# Notebook: a nanobody against a Bacillaceae HMA domain-containing protein

The target is an HMA domain-containing protein from Bacillaceae; the sequence used here may be one domain of it. HMA (heavy-metal-associated) domains are small folds, often found in proteins that carry or pump metal ions.

Target sequence: MEDAVIVIKNMQNQADADRVMGALEDVWGVLQVQVDLSQNRARLTFDNRMAQLQDFERKLLDNGYEVASGSMEQ

The site combines the end of a helix (M21, G22, E25, D26), a loop with an exposed aromatic (V27, W28, V30), a strand (L31 to V35) and a second loop (R49, M50). It therefore offers acid, grease and open strand backbone side by side.

The binder is a nanobody, numbered sequentially along the chain shown.

Starting binder sequence: QVQLVESGGGSVQAGGSLRLSCVASGDIRSIKFLGWFRQAPGKEREGVAALTVADGTTYYADSVKGRFTVSLDNAKNTVYLQMNSLKPEDTALYYCAARIIIRLSPSTSVAYFYWGQGTQVTVSA

This is the structural model for those sequences.
Amino acid sequence: MEDAVIVIKNMQNQADADRVMGALEDVWGVLQVQVDLSQNRARLTFDNRMAQLQDFERKLLDNGYEVASGSMEQ
Amino acid sequence: QVQLVESGGGSVQAGGSLRLSCVASGDIRSIKFLGWFRQAPGKEREGVAALTVADGTTYYADSVKGRFTVSLDNAKNTVYLQMNSLKPEDTALYYCAARIIIRLSPSTSVAYFYWGQGTQVTVSA
């Protein structure tokens, strides 16, 4: 089980947040999705035996969103 | 409520084949993913194979790729796991699982899993 944060640079409104949430929910292995529109972030909990961070990033890219992830943010 | 009933487990020799079945019933319209997990004694439960109900996209653990096939019969609400070229390390209790998404708020969702009781697969050398 892993936790991760993805920064989504072009998430501007609630419609974007809804679309982002739906895309992340489609990844096999996801356990929890929390989208924070005000911080341009999604917080994920997932089973790393069933998904990798790259799977979530690909879903967002396929939906037209620019992401900054794959590194820890502090 | 969703109920999952597995069948098809048993004992086979290495190199043999088994086909597991899982019948889903109840409020099954909300199920997005159906799949199989397994747990050997003293080990963590691990994902084996799954599929997306809407389009049939499949996932397999690396350890079973090329040997196991997951499939769905929508008319019977039954997911299958065909297991070929079985090895002793495949010995485990195999669980059928259904995953739904529960929206807690406009900004938060969680996965919820329904589990069957499991069916034992034992592979002898």
């Amino acid at each position: 089980m892993e936790d991760a944060v993805i920064v989504i640079k072009n998430m501007q409104n609630q419609a974007d947040a809804d679309r982002v949430m739906g895309a992340l929910e489609d990844v096999w292995g996801v356990l929890q999705v929390q989208v924070d529109l005000s911080q341009n972030r999604a917080r994920l909990t997932f089973d790393n035996r069933m998904a990798q961070l790259q799977d979530f990033e690909r879903k967002l890219l396929d939906n037209g969103y620019e992401v900054a992830s794959g590194s820890m943010e502090q | 409520q969703v109920q999952l009933v597995e069948s098809g487990g048993g004992s086979v020799q290495a190199g043999g084949s088994l086909r597991l079945s899982c019948v889903a019933s109840g409020d099954i319209r909300s199920i997005k993913f159906l799949g199989w997990f397994r747990q050997a004694p003293g080990k963590e439960r691990e994902g084996v194979a799954a599929l997306t109900v809407a389009d049939g996209t499949t996932y397999y653990a690396d350890s079973v790729k090329g040997r196991f096939t997951v499939s769905l019969d929508n008319a019977k609400n039954t997911v299958y796991l065909q297991m070929n070229s079985l090895k002793p390390e495949d010995t485990a209790l195999y669980y059928c699982a259904a995953r739904i998404i529960i929206r807690l708020s406009p900004s938060t969702s969680v996965a919820y899993f329904y589990w069957g009781q499991g069916t034992q697969v034992t592979v002898s050398a």

In the starting model, K32 and R103 of the binder form salt bridges with the target's D26 and E25, while E44 pairs with R49. F33, F37, A50 and Y59 gather around W28. In CDR3, the backbones of S107, S109 and A111 bond to those of V35, V33 and L31. Every structure and every verdict on binding below is computed; none comes from an experiment.

## Y59R

The reference is the starting binder. Its Y59, in CDR2, lies against the target's W28 and M50 and hydrogen-bonds to the backbone of R49. The replacement swaps this aromatic for a long, positively charged side chain.

Mutant Y59R; predicted target binding is preserved, and the reference stays as it is. R59 still rests on W28, now hydrogen-bonds to the backbone of M50, and forms a salt bridge with D55. The new charge pairing probably offsets the lost aromatic contact.

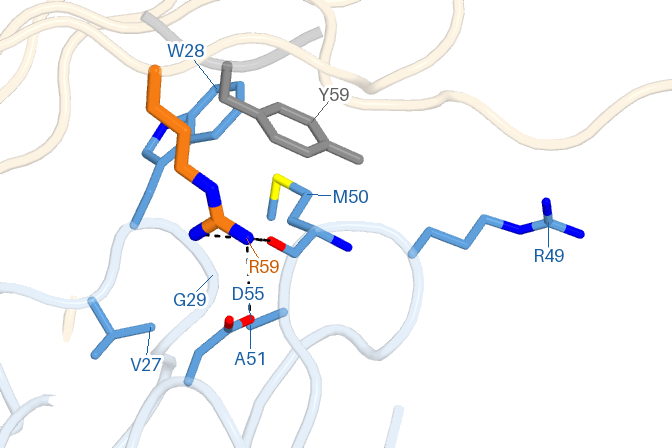
Close-up of Y59R, with the old side chain in gray, the new one in orange and target residues including W28, M50 and D55 in blue. In every panel, a dashed line is a polar contact in that particular model; some don't hold up in repeat predictions, and the text doesn't count them.

## A54S and R99Q

Two replacements go in together. A54, in CDR2, has no steady contact with the target. R99, in CDR3, hydrogen-bonds to the backbone of E25 and V30.

Next to the reference, the A54S, R99Q variant is predicted to bind the target better. Both replacements are carried forward. S54 still makes no steady contact, and Q99 only grazes W28, G29 and V30. The contacts do not explain the gain, and the pair leaves it unassigned.

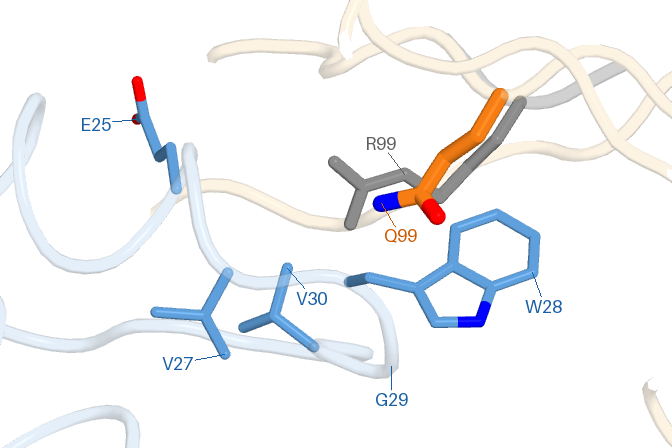
Close-up of R99Q near the target's E25, W28 and V30.

## F113E

F113, late in CDR3, sits against W28 of the target in the new reference. The replacement puts a negative charge where there was an aromatic ring.

There is reason to expect that F113E makes binding to the target much weaker, so F113 stays. The model does not place the variant reliably, and no new contacts can be read from it. A likely reason is that a charged side chain is a poor substitute for a greasy one beside W28.

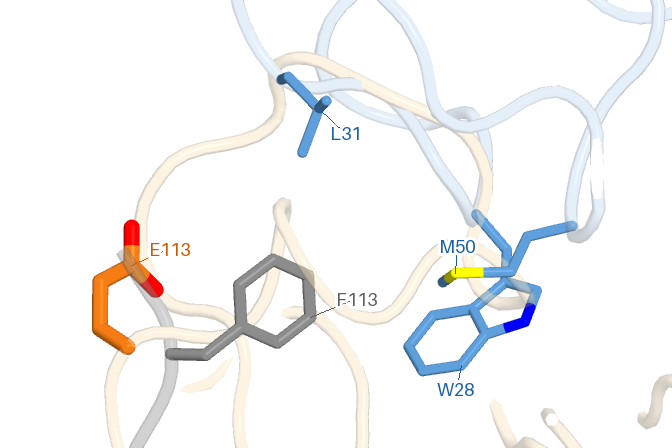
F113E laid onto the earlier design's pose, with the target's W28, L31 and M50.

## F33W

F33, in CDR1, touches D26, V27 and W28 of the target. The replacement keeps an aromatic but makes it larger.

According to the prediction, F33W makes the binder worse at holding the target, and the reference keeps F33. W33 retains all three neighbours and adds a hydrogen bond to the backbone of D26. The contact list thus looks no poorer; the larger ring may simply fit less well.

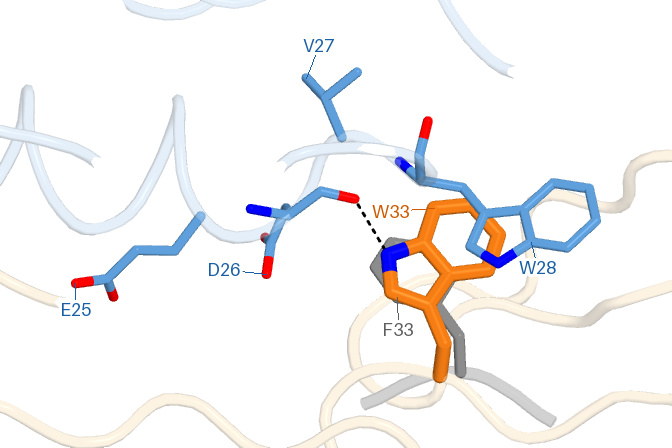
Close-up of F33W beside the target's D26, V27 and W28.

## F33H and Q99E

This design changes F33 again, this time to a smaller and more polar ring, and also gives Q99 a negative charge. In the reference, F33 covers D26, V27 and W28, while Q99 makes only light contact with W28, G29 and V30.

Mutant F33H, Q99E; predicted target binding is diminished, and neither replacement is kept. H33 hydrogen-bonds to the backbone of D26 and still meets D26 and W28, but loses V27. E99 lies against W28. This design alone cannot say which change costs binding.

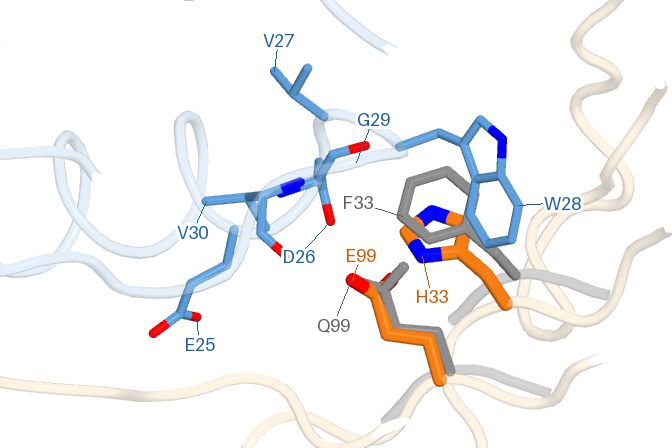
Close-up of F33H and Q99E around the target's D26, V27, W28 and V30.

## Q99W and S109N

Q99 is replaced by a large aromatic. S109, also in CDR3, becomes asparagine; in the reference its side chain hydrogen-bonds to E25 and its backbone pairs with that of V33.

Next to the reference, the Q99W, S109N variant is predicted to bind the target far worse, and both are dropped. W99 covers W28 and M50, and N109 keeps both of the serine's hydrogen bonds while adding contact with M21 and E25. Elsewhere, however, R103 loses its salt bridge with E25 and its contact with M21. That loss may outweigh the added surface, though the two replacements cannot be separated.

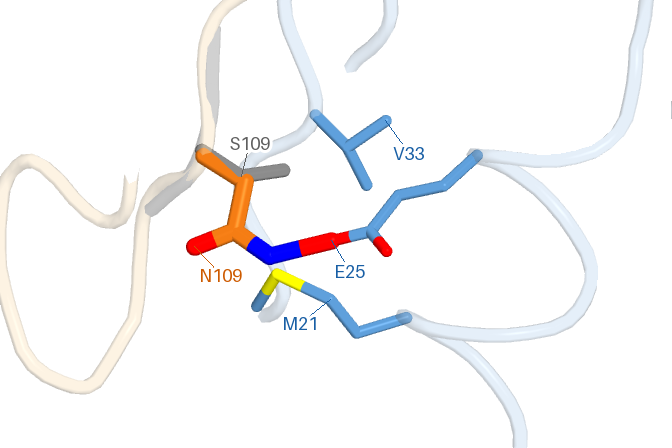
Close-up of S109N with the target's M21, E25 and V33.

## K32E and R103L

Both replacements remove a positive charge facing the acidic helix end. K32, in CDR1, forms a salt bridge with D26; R103, in CDR3, forms one with E25 and lies against M21.

There is reason to expect that K32E with R103L makes binding to the target neither stronger nor weaker. The reference is unchanged. This is surprising: E32 now sits close to D26, like charge near like charge, and L103 only brushes M21. T108 gains contact with Q32, but the contacts do not really explain why so little is lost.

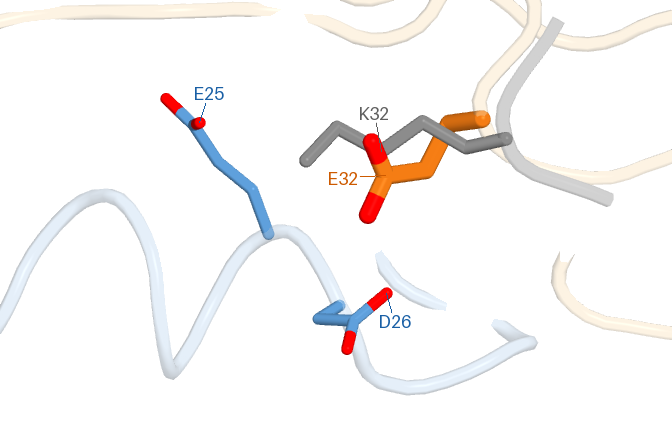
Close-up of K32E near the target's E25 and D26.

## Y59F and S107P

Y59F removes only a hydroxyl from a residue that, in the current reference, touches W28 alone. S107P alters a CDR3 position whose backbone hydrogen-bonds to the backbone of V35.

According to the prediction, the Y59F, S107P variant is worse at holding the target, and neither replacement is kept. F59 still rests on W28. P107 loses the bond to V35 and has only loose contact with M21, V33, Q34 and V35. Proline has no backbone NH to offer, which may contribute, but the pair was tried only together.

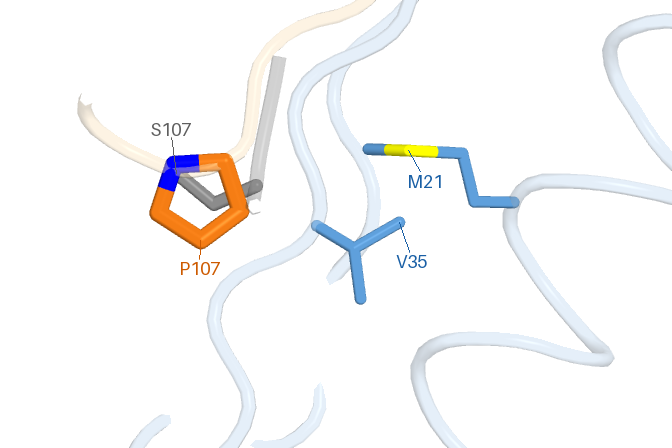
Close-up of S107P beside the target's M21 and V35.

## Q99E

Here the Q99E replacement stands alone on the same reference, with F33 left in place. Q99 makes light contact with W28, G29 and V30.

Mutant Q99E; predicted target binding is enhanced, and E99 joins S54 in the reference. E99 itself touches W28 and V30 only lightly, while F113 now also reaches L31. The direct contacts do not account for the gain. The comparison does inform the earlier pair: with E99 present, F33H is what turns a predicted gain into a loss.

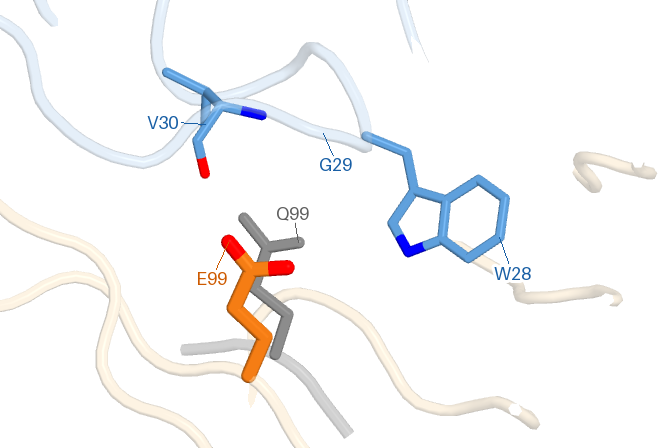
Close-up of Q99E near the target's W28, G29 and V30.

## A50W and Y59V

A50 and Y59, both in CDR2, each lie against W28. One replacement puts a bulky aromatic in place of a small residue; the other trims an aromatic to a short aliphatic.

Next to the reference, the A50W, Y59V variant is predicted to bind the target far worse, and it is set aside. W50 touches W28 and M50, and V59 still meets W28, so contact alone does not explain the drop. Bulk at 50 may crowd the site, but the design does not isolate it.

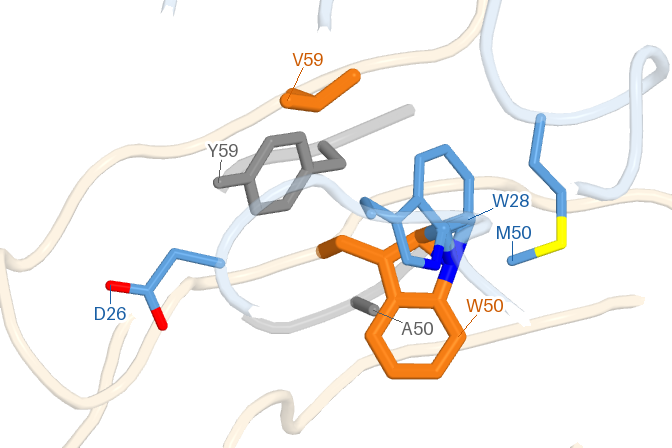
Close-up of A50W and Y59V around the target's W28 and M50.

## S107T

S107 returns, now changed alone and to a close relative. In the reference, its backbone bonds to that of V35. Threonine keeps the hydroxyl and adds a methyl group.

There is reason to expect that S107T makes binding to the target much weaker, so the serine stays. The variant has no reliable modelled placement, hence no contacts to compare. The extra bulk may be poorly tolerated where the chains run close together.

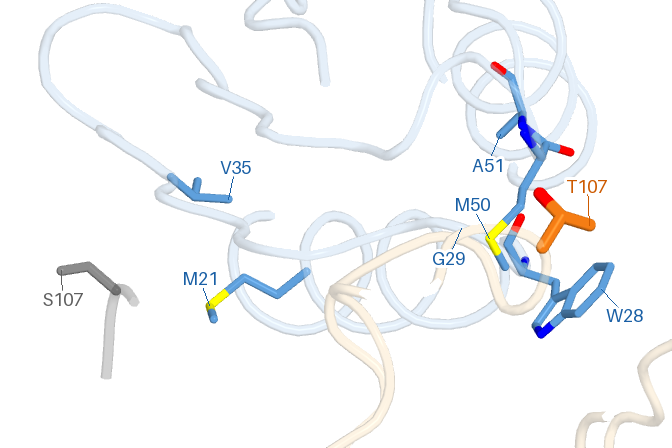
S107T laid onto the earlier design's pose, with the target's M21, W28 and V35.

## F33H and P106R

F33H is tried again, now with P106R. F33 covers D26, V27 and W28; P106, in CDR3, has only slight contact with Q14, D18 and M21.

According to the prediction, the F33H, P106R variant is far worse at holding the target, and the reference stands. H33 keeps its three neighbours and bonds to the backbone of D26, while R106 lies on Q14 and forms a salt bridge with D18. These added polar contacts evidently do not rescue the model. Histidine's greater polarity beside W28 may be part of the cost.

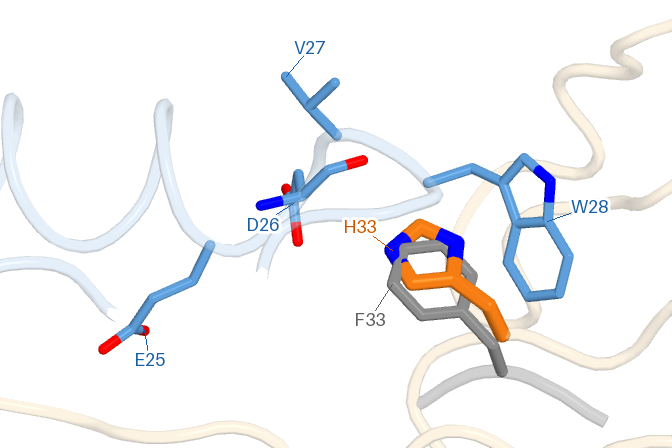
Close-up of F33H with the target's D26, V27 and W28.

## T52N and I101K

T52, in CDR2, has no steady contact with the target. I101, in CDR3, lies against E25, an uncharged side chain beside an acid. The replacements bring in an amide and a positive charge.

Mutant T52N, I101K; predicted target binding is enhanced, and both replacements enter the reference. N52 only skims D26. K101 still lies against E25, where its opposite charge should be more at home than isoleucine. T108 also gains contact with Q34, and S109 with M21 and E25. The share owed to each replacement is unknown.

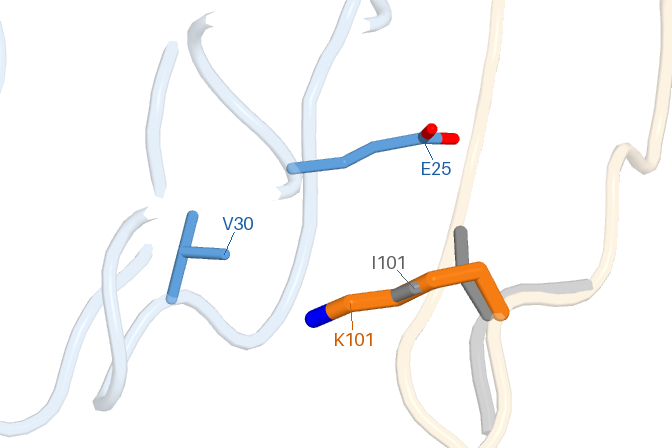
Close-up of I101K near the target's E25 and V30.

## F33L

F33 still covers D26, V27 and W28. Leucine keeps the position greasy but removes the ring.

Next to the reference, the F33L variant is predicted to bind the target far worse, so F33 remains. L33 reaches only W28, losing D26 and V27. The smaller, non-aromatic side chain probably leaves this patch poorly covered.

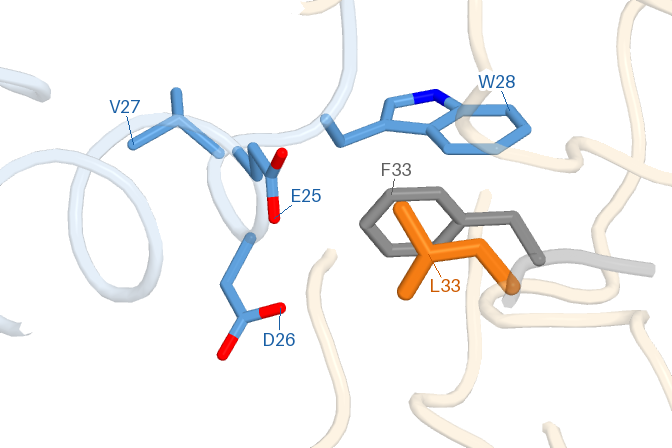
Close-up of F33L beside the target's D26, V27 and W28.

## F33Y and A111D

F33Y adds only a hydroxyl to the ring that covers D26, V27 and W28. A111D puts a negative charge in CDR3, where A111 lies against L31 and shares a backbone hydrogen bond with it.

There is reason to expect that F33Y with A111D makes binding to the target much weaker, and neither is adopted. The model gives no dependable placement for either new residue. A charge beside greasy L31 is a plausible problem, but F33Y is not cleared.

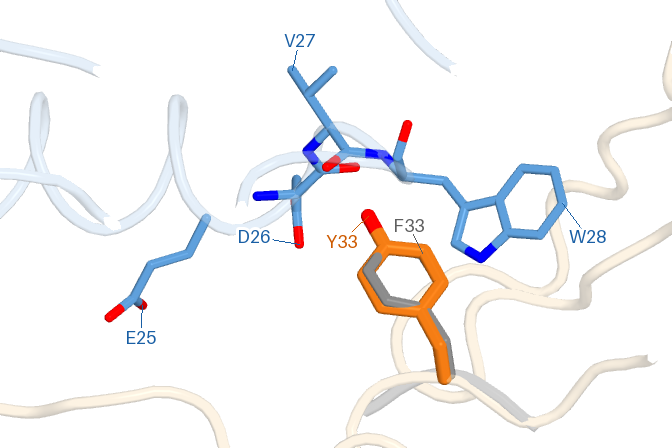
F33Y laid onto the earlier design's pose, with the target's D26, V27 and W28.

## K32R

K32 forms a salt bridge with D26. Arginine keeps the positive charge on a different side chain.

According to the prediction, K32R makes the binder no better or worse at holding the target, and K32 is retained. R32 forms salt bridges with both E25 and D26. The extra pairing brings no predicted gain, perhaps because K32 already meets the need for positive charge here.

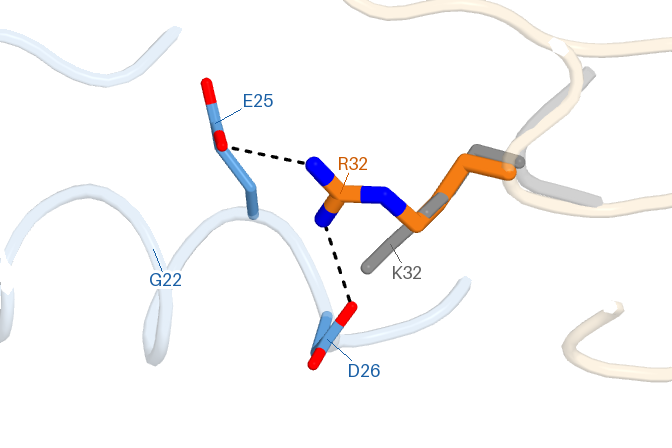
Close-up of K32R with the target's E25 and D26.

## The final binder

The best design carries T52N, A54S, R99E and I101K relative to the start, and its predicted binding is far better.

Final binder sequence: QVQLVESGGGSVQAGGSLRLSCVASGDIRSIKFLGWFRQAPGKEREGVAALNVSDGTTYYADSVKGRFTVSLDNAKNTVYLQMNSLKPEDTALYYCAAEIKIRLSPSTSVAYFYWGQGTQVTVSA

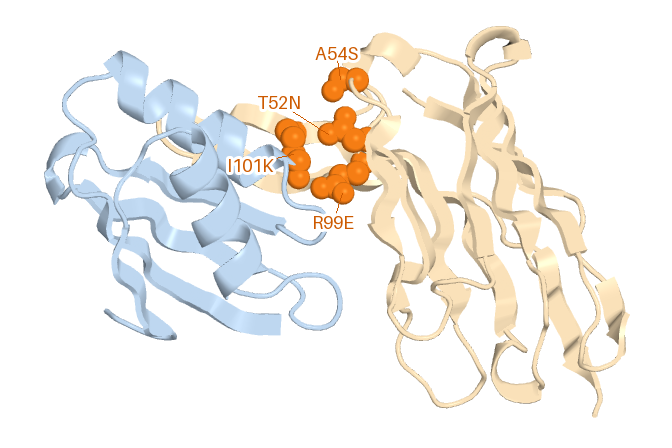
The whole final complex, with the target in pale blue, the binder in pale orange and the side chains that differ from the start as orange spheres.

## What this target wants from a binder

The predictions favor an aromatic patch over W28, and phenylalanine at 33 is its clearest requirement. Tryptophan and leucine each lose on their own, histidine loses when added beside E99, and tyrosine fails in company with A111D. F37 also lies on W28 but was never varied. Position 59 is more forgiving, since arginine holds level there. Small A50 is the safer choice, although A50W was tried only alongside Y59V.

Along the target strand, the predictions favor keeping S107, S109 and A111, whose backbones bond to V35, V33 and L31. Threonine at 107 is strongly disfavored; proline at 107, asparagine at 109 and aspartate at 111 appear only in losing pairs. F113 should stay greasy, as glutamate there costs a great deal.

Facing E25 and D26, positive side chains at 32, 101 and 103 make chemical sense, and lysine and arginine are interchangeable at 32. Yet losing the charges at 32 and 103 together changes little, so they look helpful rather than decisive. At 99, glutamate is favored over glutamine for reasons the contacts do not show, and tryptophan is best avoided, with the caution that it was tested only with S109N.